Reading a binder interface: variants against a bacterial nucleotidyl transferase domain

What does this target ask of a binder? It is a polymerase nucleotidyl transferase domain-containing protein from bacteria, shown here as a sequence that may be one domain of the whole.

Target sequence: MTAEPKVPSRATAGGEAPVPTPAEDPAAILAEQQALQAEADEAVGDLGLAGLLAKCGEPVRVGSSALGLMVRRDIDITVVCPDLGAGAPKAVADIGAALAVHDRVRQVRFRDDTGHWNTDPMYPDGLYLGVEYRSAAGREWTLDIWFVDEPDRQPDLAHVRALPPRLTDAHRVRILRIKRALAARPGDGTPGYDVYRAVLDHEVTTPEEFDAWRTGTAG

The binder is a minibinder of 63 residues.

Starting design: MKISTEKLRFVIAPDDDGRDPRNPGNPVLVFRRDEDNDEELDDDDIEEILKLFPKEASILLSL

Predicted starting complex, target first:
Amino acid sequence: MTAEPKVPSRATAGGEAPVPTPAEDPAAILAEQQALQAEADEAVGDLGLAGLLAKCGEPVRVGSSALGLMVRRDIDITVVCPDLGAGAPKAVADIGAALAVHDRVRQVRFRDDTGHWNTDPMYPDGLYLGVEYRSAAGREWTLDIWFVDEPDRQPDLAHVRALPPRLTDAHRVRILRIKRALAARPGDGTPGYDVYRAVLDHEVTTPEEFDAWRTGTAG
Amino acid sequence: MKISTEKLRFVIAPDDDGRDPRNPGNPVLVFRRDEDNDEELDDDDIEEILKLFPKEASILLSL
């Protein structure tokens, strides 16, 4: 509801056009991501993940919280292990049990996607911990932690090495606007990487252009 | 031995939350704190779990 004020308000912004809301302002979009990033860093520290995960391998942040492209309270970590041999499932389950007794952890899910349990050829065998964490401020977080011994087959690791040199602030704003629009749609499970490709490789700039691009109607 | 601890309970179930469609129905171990009213597994439940999910059950028993 804009009463279209004429004088002391922002009537000069393209004449009658209202000023951008904080959610549409590029600086506000980047600041919101930075606040999510700071919360993510606090959660990782509170859970003591560096020490726990080091028992199995080298933990590497991946996904949007590593790329600075967050729109949700999700943290992705890949732990590069020497091998996922016979002792690895128990070692990872032990980490899961240790996390599950933390005061702010509500649940930990462990899954073994190795051998015949891994049916997706695009991904290496992996062990998985899914952590539901509620921060001291009362915010719900999901952490997805994958343990792999074939890091060259893990796309998320390639992405965090290859994408940051290509990202400008303008790219980040476009990506965040598109991701926020998708997150507002019930049941939209579009991978973030599809949005990154659309913006970086195909110069997509808006949620509407992204929809056209993914349906192949871009003309 | 490791099915219920002082602070933890767990469930073995198919993973049906739909968030990772790559491997639908794979077994998941769910660790939760003991403040819920979950029951301990009886001998029949343990035997069924060992039969259906022997690898996961072996992990649980070794914890």
């Amino acid at each position: 509801m804009t009463a279209e004020p004429k004088v002391p308000s922002r009537a000069t912004a393209g004449g009658e056009a209202p000023v951008p809301t904080p959610a549409e302002d590029p600086a506000a979009i980047l600041a919101e991501q930075q606040a999510l990033q700071a919360e993510a860093d606090e959660a990782v520290g509170d859970l003591g993940l560096a020490g726990l995960l080091a028992k199995c391998g080298e933990p590497v942040r991946v996904g949007s919280s590593a790329l600075g492209l967050m729109v949700r309270r999700d943290i992705d970590i890949t732990v590069v292990c020497p091998d996922l041999g016979a002792g690895a499932p128990k070692a990872v389950a032990d980490i899961g049990a240790a996390l599950a007794v933390h005061d702010r952890v509500r649940q930990v899910r462990f899954r073994d996607d190795t051998g015949h349990w891994n049916t997706d050829p695009m991904y290496p065998d992996g062990l998985y911990l899914g952590v539901e964490y509620r921060s001291a401020a009362g915010r719900e977080w999901t952490l997805d932690i994958w343990f792999v011994d074939e890091p060259d087959r893990q796309p998320d690791l390639a992405h965090v090495r290859a994408l940051p040199p290509r990202l400008t602030d303008a790219h980040r704003v476009r990506i965040l606007r598109i991701k926020r629009a998708l997150a507002a749609r019930p049941g939209d499970g579009t991978p973030g990487y599809d949005v990154y490709r659309a913006v970086l490789d195909h110069e997509v700039t808006t949620p509407e252009e992204f929809d056209a691009w993914r349906t192949g109607t871009a003309g | 031995m490791k099915i219920s601890t002082e602070k933890l309970r767990f469930v073995i179930a198919p993973d049906d939350d739909g968030r990772d469609p790559r491997n639908p129905g794979n077994p998941v171990l769910v660790f939760r704190r003991d403040e819920d009213n979950d029951e301990e597994l009886d001998d029949d439940d343990i035997e069924e779990i060992l039969k259906l999910f022997p690898k996961e059950a072996s992990i649980l028993l070794s914890l």

How does the starting design sit? Its strand 3 lies along the target strand around Q107, V108, R109 and F110. Binder L29 and F31 pair backbone to backbone with target F110 and V108, and F31 also reaches the helix residues A93, G96, A97 and A100. Binder D15 and D17 face target R109, with D15 also meeting R111. In the loops, binder N23 and N26 hydrogen-bond to target D113, and P27 rests on W117. From binder helix 1, K55 forms a salt bridge with D112 and I59 touches P89 and F110. All structures and outcomes here are computed; none is measured. Each variant is compared with the reference, the best design so far.

What happens when two arginines become lysines, R19K and R33K? In the reference, loop residue R19 leans on target T142. R33, on strand 3, forms a salt bridge with D103 and hydrogen-bonds to the backbone of H102.

Result: predicted binding is about unchanged, and the reference stays as it is. K19 has no steady contact. K33 loses the D103 salt bridge but hydrogen-bonds to the backbone of A100, H102 and V105 and touches V101. Those new bonds, made with the positive charge kept, may offset the loss.

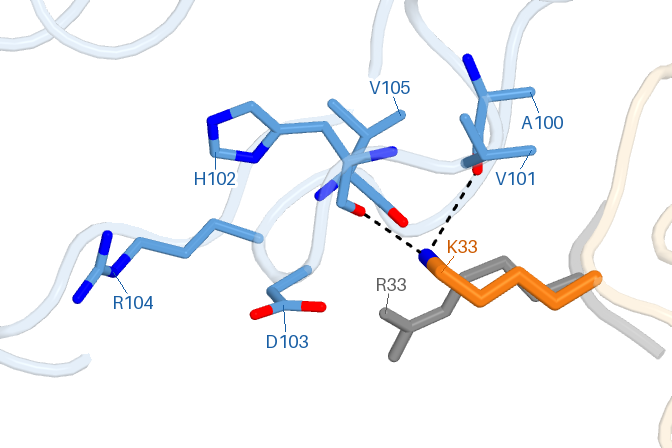
Close-up of R33K, with the old side chain in gray, the new one in orange and target residues including D103, H102 and V105 in blue. In every panel, a dashed line is a polar contact in that particular model; the text counts only contacts that most of the models share.

Now take P27T with L63Y. P27, on strand 3, rests on target W117; L63, at the chain's end, touches A93 and D94. Can a small polar residue and a larger aromatic one take over?

Result: predicted binding is weaker, so neither edit is kept. The model gives no reliable placement for the variant, and its new contacts can't be read. Losing proline's rigid ring beside W117 may contribute, but the two edits are not separated.

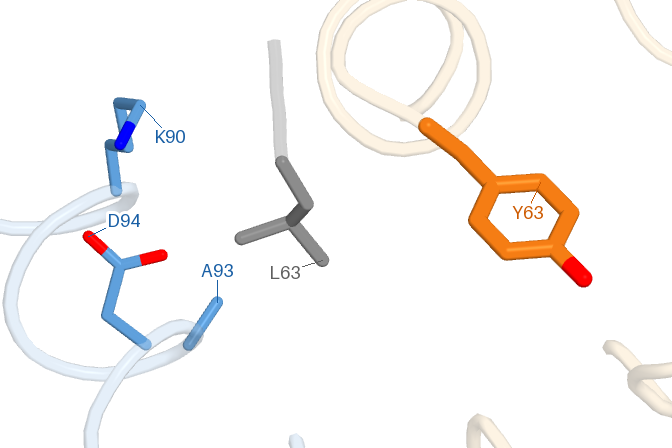
Close-up of L63Y, laid onto the earlier design's pose, near target K90, A93 and D94.

What if D15H is joined by P27M? D15, on strand 2, forms salt bridges with target R109 and R111. P27 still sits against W117.

Result: this variant is predicted to bind more weakly, and the reference stands. Again there is no dependable pose to inspect. Histidine lacks aspartate's negative charge, a likely drawback beside two arginines, though P27M may share the blame.

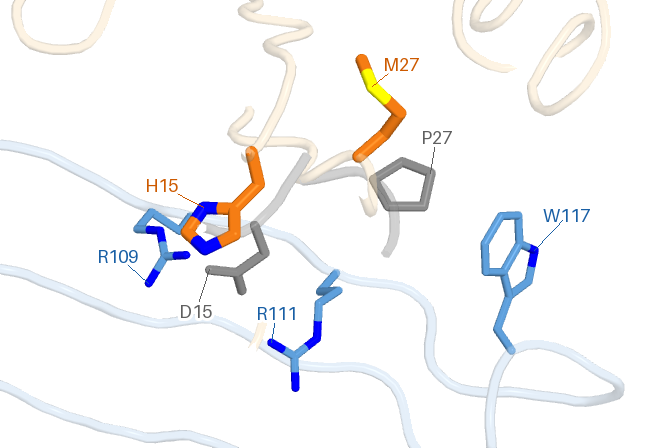
Close-up of D15H and P27M, laid onto the earlier design's pose, near target R109, R111 and W117.

Consider two larger ring-bearing side chains, N23H and L29W. Loop residue N23 hydrogen-bonds to D113 and T119, including T119's backbone, and lies against N118. L29 packs on F110 and pairs with its backbone. Is there room for both?

Result: the prediction is weaker binding, and both edits are dropped. The variant's position at the interface is too uncertain to name contacts. The added bulk may fit poorly, but which edit matters more is unknown.

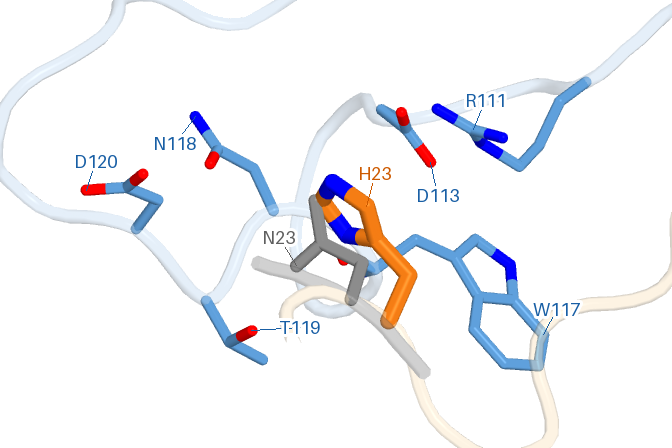
Close-up of N23H near target D113, N118, T119 and D120.

How much does a leucine's bulk matter? The variant carries L8A and P27K. L8, on strand 2, covers target A100 and V101, while P27 lies on W117.

Result: predicted binding weakens, and the reference is unchanged. No trustworthy contacts emerge for A8 or K27. Alanine offers less greasy surface than leucine, which may cost something here, but P27K changes at the same time.

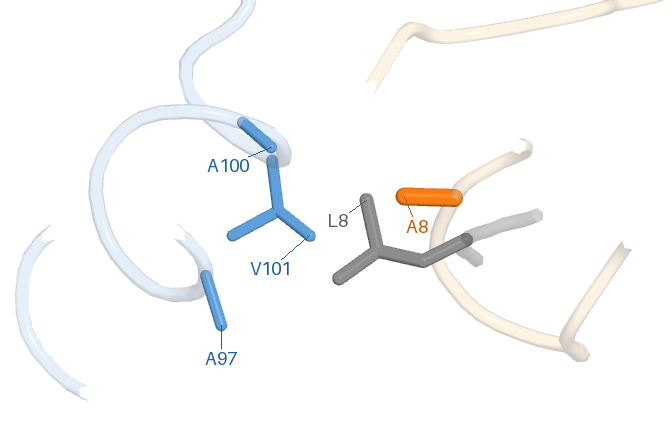
Close-up of L8A near target A97, A100 and V101.

Can R19L and P27Q be accommodated together? One edit makes a charged loop residue greasy; the other makes a greasy strand residue polar. R19 touches T142, and P27 touches W117.

Result: binding is predicted to be weaker, and the reference holds. With no confident arrangement for either new residue, the contacts don't explain the drop. Loss of proline's ring is again one possible cause.

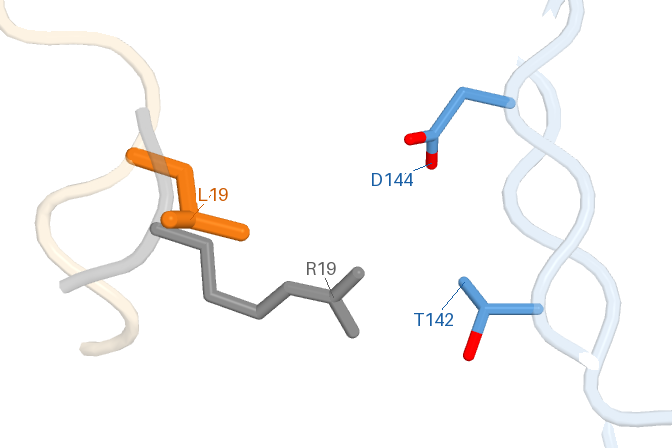
Close-up of R19L near target T142 and D144.

What does a charge reversal do on strand 3? The variant combines R32E with L50K. R32 lies against target Q107; L50, on helix 1, has no steady contact.

Result: predicted binding is stronger, and both edits join the reference. E32 still lies against Q107 and now hydrogen-bonds to it, while K50 remains without steady contact. Elsewhere V28 gains R111 as N26 leaves it. The new bond to Q107 may help, but L50K can't be ruled out as the source.

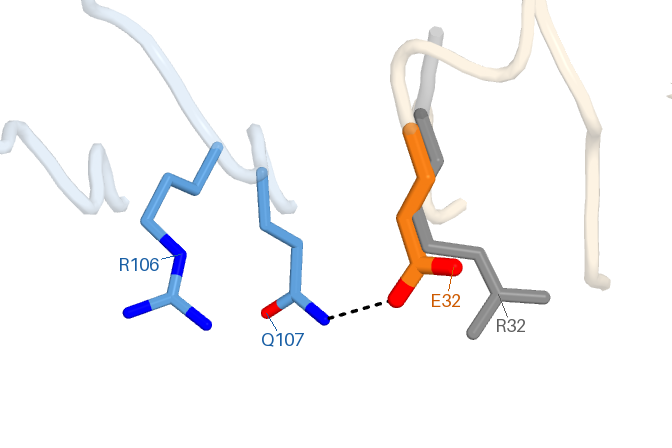
Close-up of R32E near target R106 and Q107.

Next, D17S and N26Q. In the updated reference, loop residue D17 forms a salt bridge with R109. N26 hydrogen-bonds to D113 and to the backbone of W117, and also packs against W117. Will a shorter neutral residue and a longer amide serve as well?

Result: the variant is predicted to bind more weakly, so the reference keeps D17 and N26. S17 only grazes R109. Q26 keeps its bond to D113 and its contact with W117, adds R111 and a bond to the backbone of D112, but loses the bond to W117's backbone. Nearby, D16 picks up a salt bridge with R109, while R19 loses one with E132. Serine's lack of charge beside R109 is a plausible cost, only partly covered by D16.

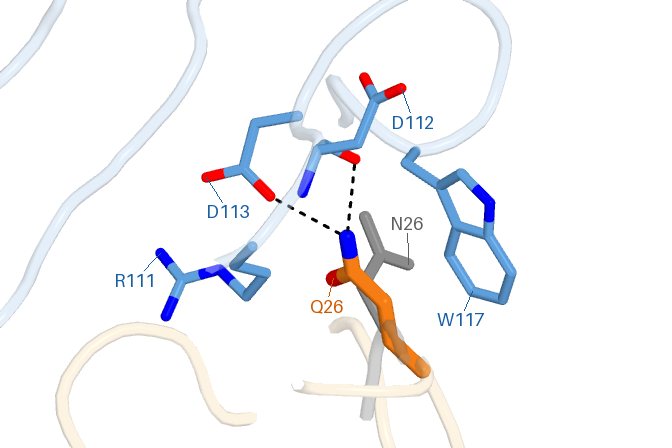
Close-up of N26Q near target R111, D112, D113 and W117.

Suppose R19M comes with E32K. R19 now has salt bridges with E132 and D144 and touches G130 and T142, though it also sits near the like charge of R109. E32 hydrogen-bonds to Q107. What remains after both edits?

Result: predicted binding is weaker, and neither edit is carried forward. M19 makes only slight contact with target R10. K32 still lies on Q107, but without the hydrogen bond. Binder R22 also loses its contact with Y123. The missing bond to Q107 may matter, but the share due to R19M is unknown.

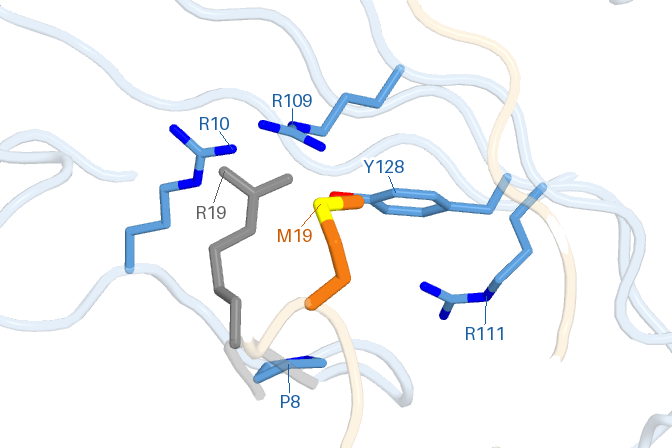
Close-up of R19M, with the old binder laid onto the new pose, near target R10, R109, R111 and Y128.

Does P27 simply need to be greasy? Here P27I, which stays nonpolar, is paired with R33H. P27 rests on W117, and R33 has a salt bridge with D103.

Result: binding is predicted to be far weaker, and the reference remains. The variant has no pose firm enough to read. Histidine is mostly uncharged at neutral pH, so a weakened attraction to D103 is one possible reason; the pairing leaves the question about P27 open.

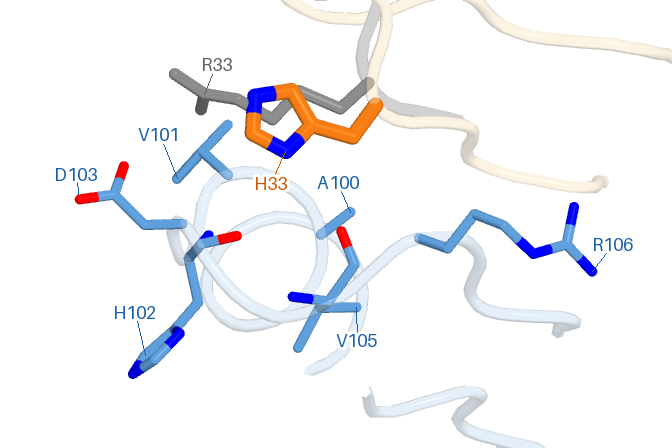
Close-up of R33H near target H102, D103, V105 and R106.

What follows from I3M and L29R? I3, on strand 1, touches target A97. L29 packs on F110 and pairs with its backbone.

Result: a large loss in predicted binding, and both edits are rejected. No new contacts can be assigned with confidence. Placing a charged side chain where leucine met the greasy ring of F110 is a likely problem, though I3M is not tested apart from it.

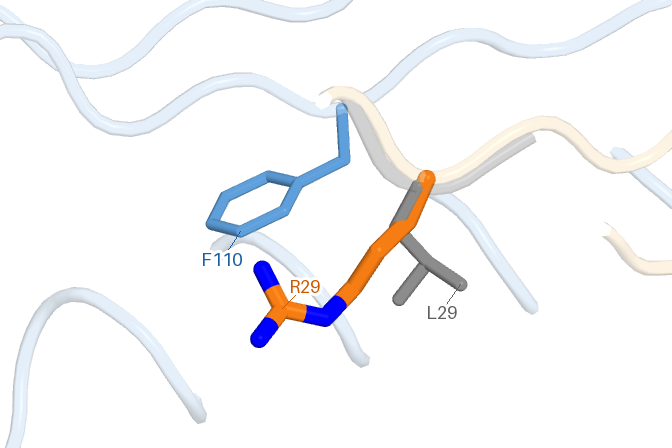
Close-up of L29R near target F110.

Turn to helix 1, with P54L and S58Q. Neither P54 nor S58 has a steady contact with the target. Can changing two such residues matter?

Result: predicted binding is far stronger, and both edits enter the reference. L54 now packs on A93, D94 and A97, while Q58 has no steady contact. The whole pose shifts: N23 gains bonds to N118 and to the backbone of D120, and its own backbone bonds to R111, while L8 leaves A100 and V101. L54's greasy contact with the target helix probably helps, but S58Q and the shift come with it.

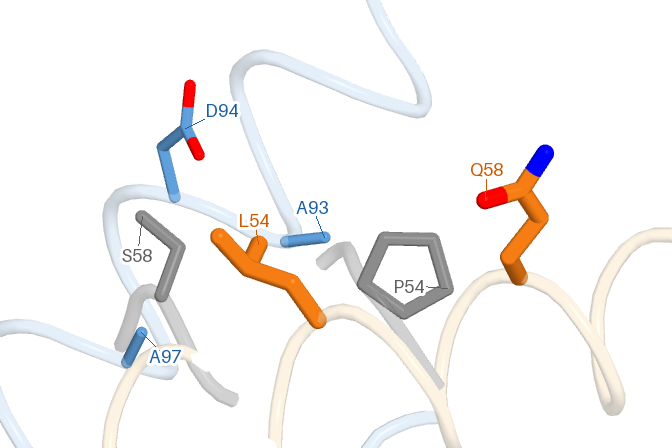
Close-up of P54L and S58Q, with the old binder laid onto the new pose, near target A93, D94 and A97.

A single edit now, L8F. After the shift, L8 has no steady contact with the target. What could a larger aromatic ring change there?

Result: binding is predicted to be stronger, and F8 is carried forward. Yet F8 has no steady target contact either. F31 gains V108, and L54 loses A97. The gain belongs to this edit, but the contacts don't clearly explain it.

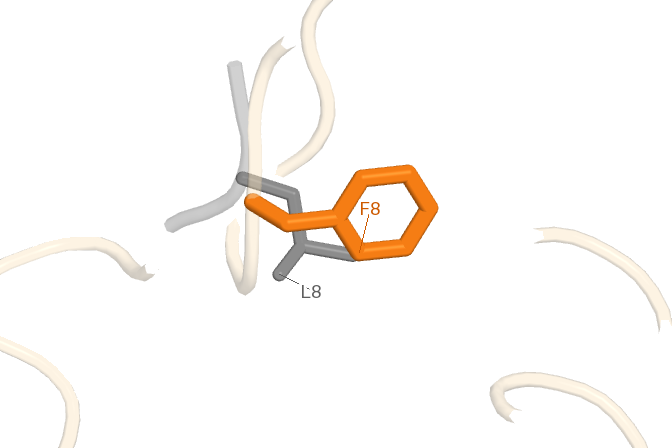
Close-up of L8F, where no target residue is close enough to be drawn.

What if R19D reverses one charge while E35D shortens another residue? R19 touches T142 and has a salt bridge with D144. Loop residue E35 only brushes R106.

Result: there is no real change in predicted binding, and the reference is kept. D19 has no steady contact, but D35 forms salt bridges with R106 and R134. The new attractions may balance the lost one.

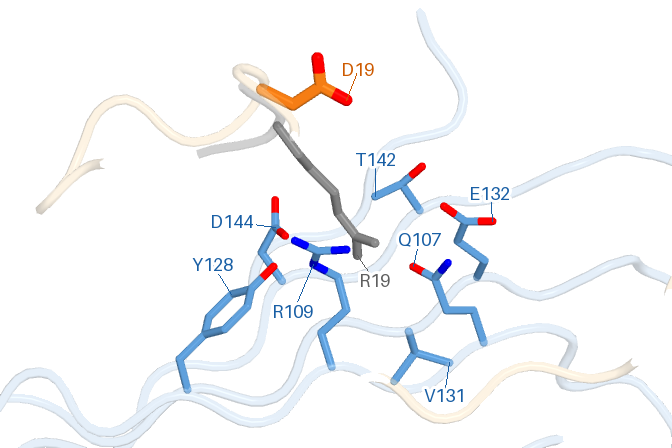
Close-up of R19D near target R109, E132, T142 and D144.

Does a hydroxyl group disturb a greasy pocket? The variant carries K2S and F53Y. K2, on strand 1, has no steady contact. F53, on helix 1, packs among A93, G96, A97, A100, V108 and F110.

Result: predicted binding stays about level, so the reference does not move. S2 also lacks steady contact. Y53 keeps every one of those neighbors except F110. The retained aromatic ring probably accounts for the tolerance.

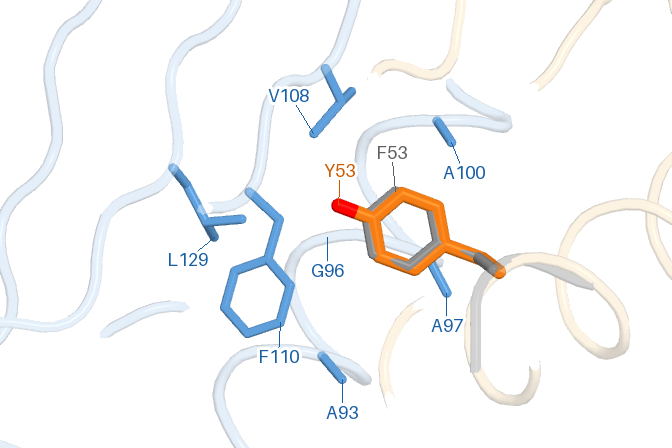
Close-up of F53Y near target A93, A97, A100, V108 and F110.

Now D20G and F31M. D20 hydrogen-bonds to target W146. F31 packs on A100 and V108 and pairs with V108's backbone. Are these contacts essential?

Result: the two designs are predicted to bind about equally well, and the reference stays. G20 only skims R111. M31 gives up its packing on V108 but keeps A100 and the backbone pairing. Methionine is also greasy, which may be enough.

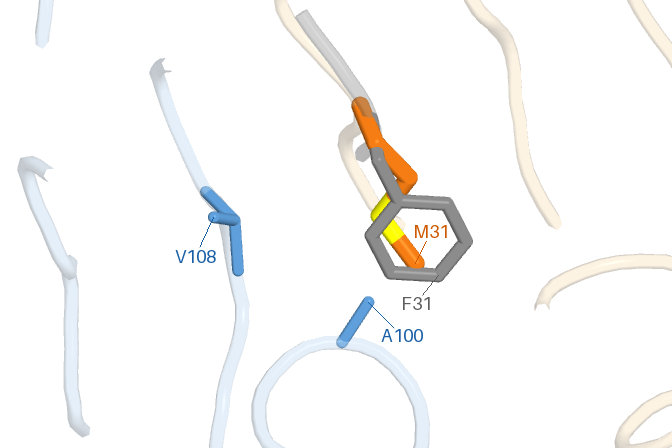
Close-up of F31M near target A100 and V108.

How particular is position 54? L54M is tested alone. L54 packs on A93 and D94.

Result: predicted binding is essentially the same, and L54 stays. M54 touches the same two residues, as might be expected from another greasy side chain of similar size.

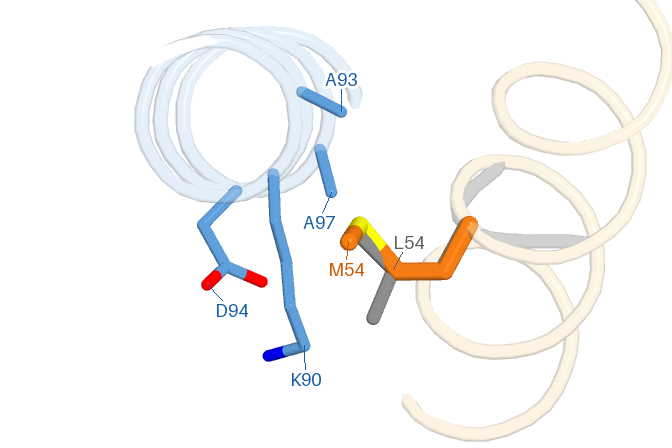
Close-up of L54M near target K90, A93, D94 and A97.

Which design is the overall best? It is the reference carrying R32E, L50K, P54L, S58Q and L8F, and its predicted binding is far stronger than that of the start. Whether it binds in reality is unknown.

Final design: MKISTEKFRFVIAPDDDGRDPRNPGNPVLVFERDEDNDEELDDDDIEEIKKLFLKEAQILLSL

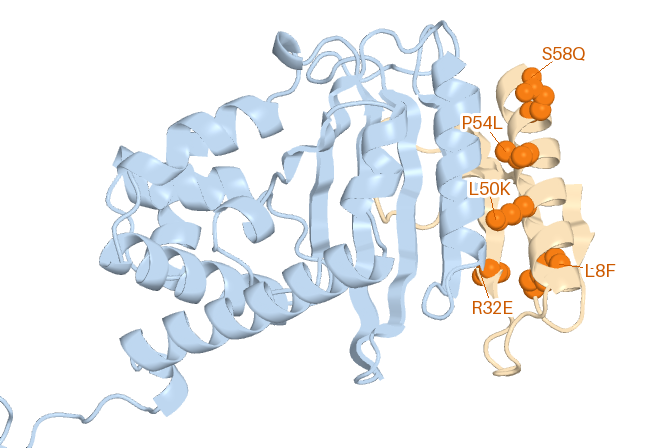
The whole final complex, with the target in pale blue, the binder in pale orange and the side chains that differ from the start as orange spheres.

What, then, does this target want from a binder? The predictions favor a strand paired with V108 and F110, backed by a greasy helix. Binder F53 fills the space among A93, G96, A97, A100, V108 and F110, where tyrosine also appears acceptable. Position 54 suits leucine or methionine against A93 and D94. Position 31 wants a greasy side chain, with phenylalanine and methionine about equal. At L29, beside F110, tryptophan and arginine both appear in weaker variants, so leucine is the safer choice.

Around this core, charge and polarity matter. Acidic D15 and D17 suit target R109, and D15 also suits R111; the variants that remove either charge do worse, though always with a second edit. N23 and N26 supply hydrogen bonds around D113, W117 and T119, and their replacements also come in weaker pairs. At position 32, glutamate bonding to Q107 looks better than arginine or lysine, with the same doubt about partners. Position 33 seems to accept arginine or lysine, while histidine appears only in a much weaker pair. Position 19 is more forgiving: lysine and aspartate come in variants that hold level, leucine and methionine in weaker ones.

What should a designer avoid? Replacing P27 is the clearest caution: threonine, methionine, lysine, glutamine and isoleucine all appear in weaker variants, never alone. Its rigid ring against W117 may be what counts. Finally, phenylalanine at position 8 is favored over leucine on its own evidence, a reminder that a residue without steady target contact can still matter.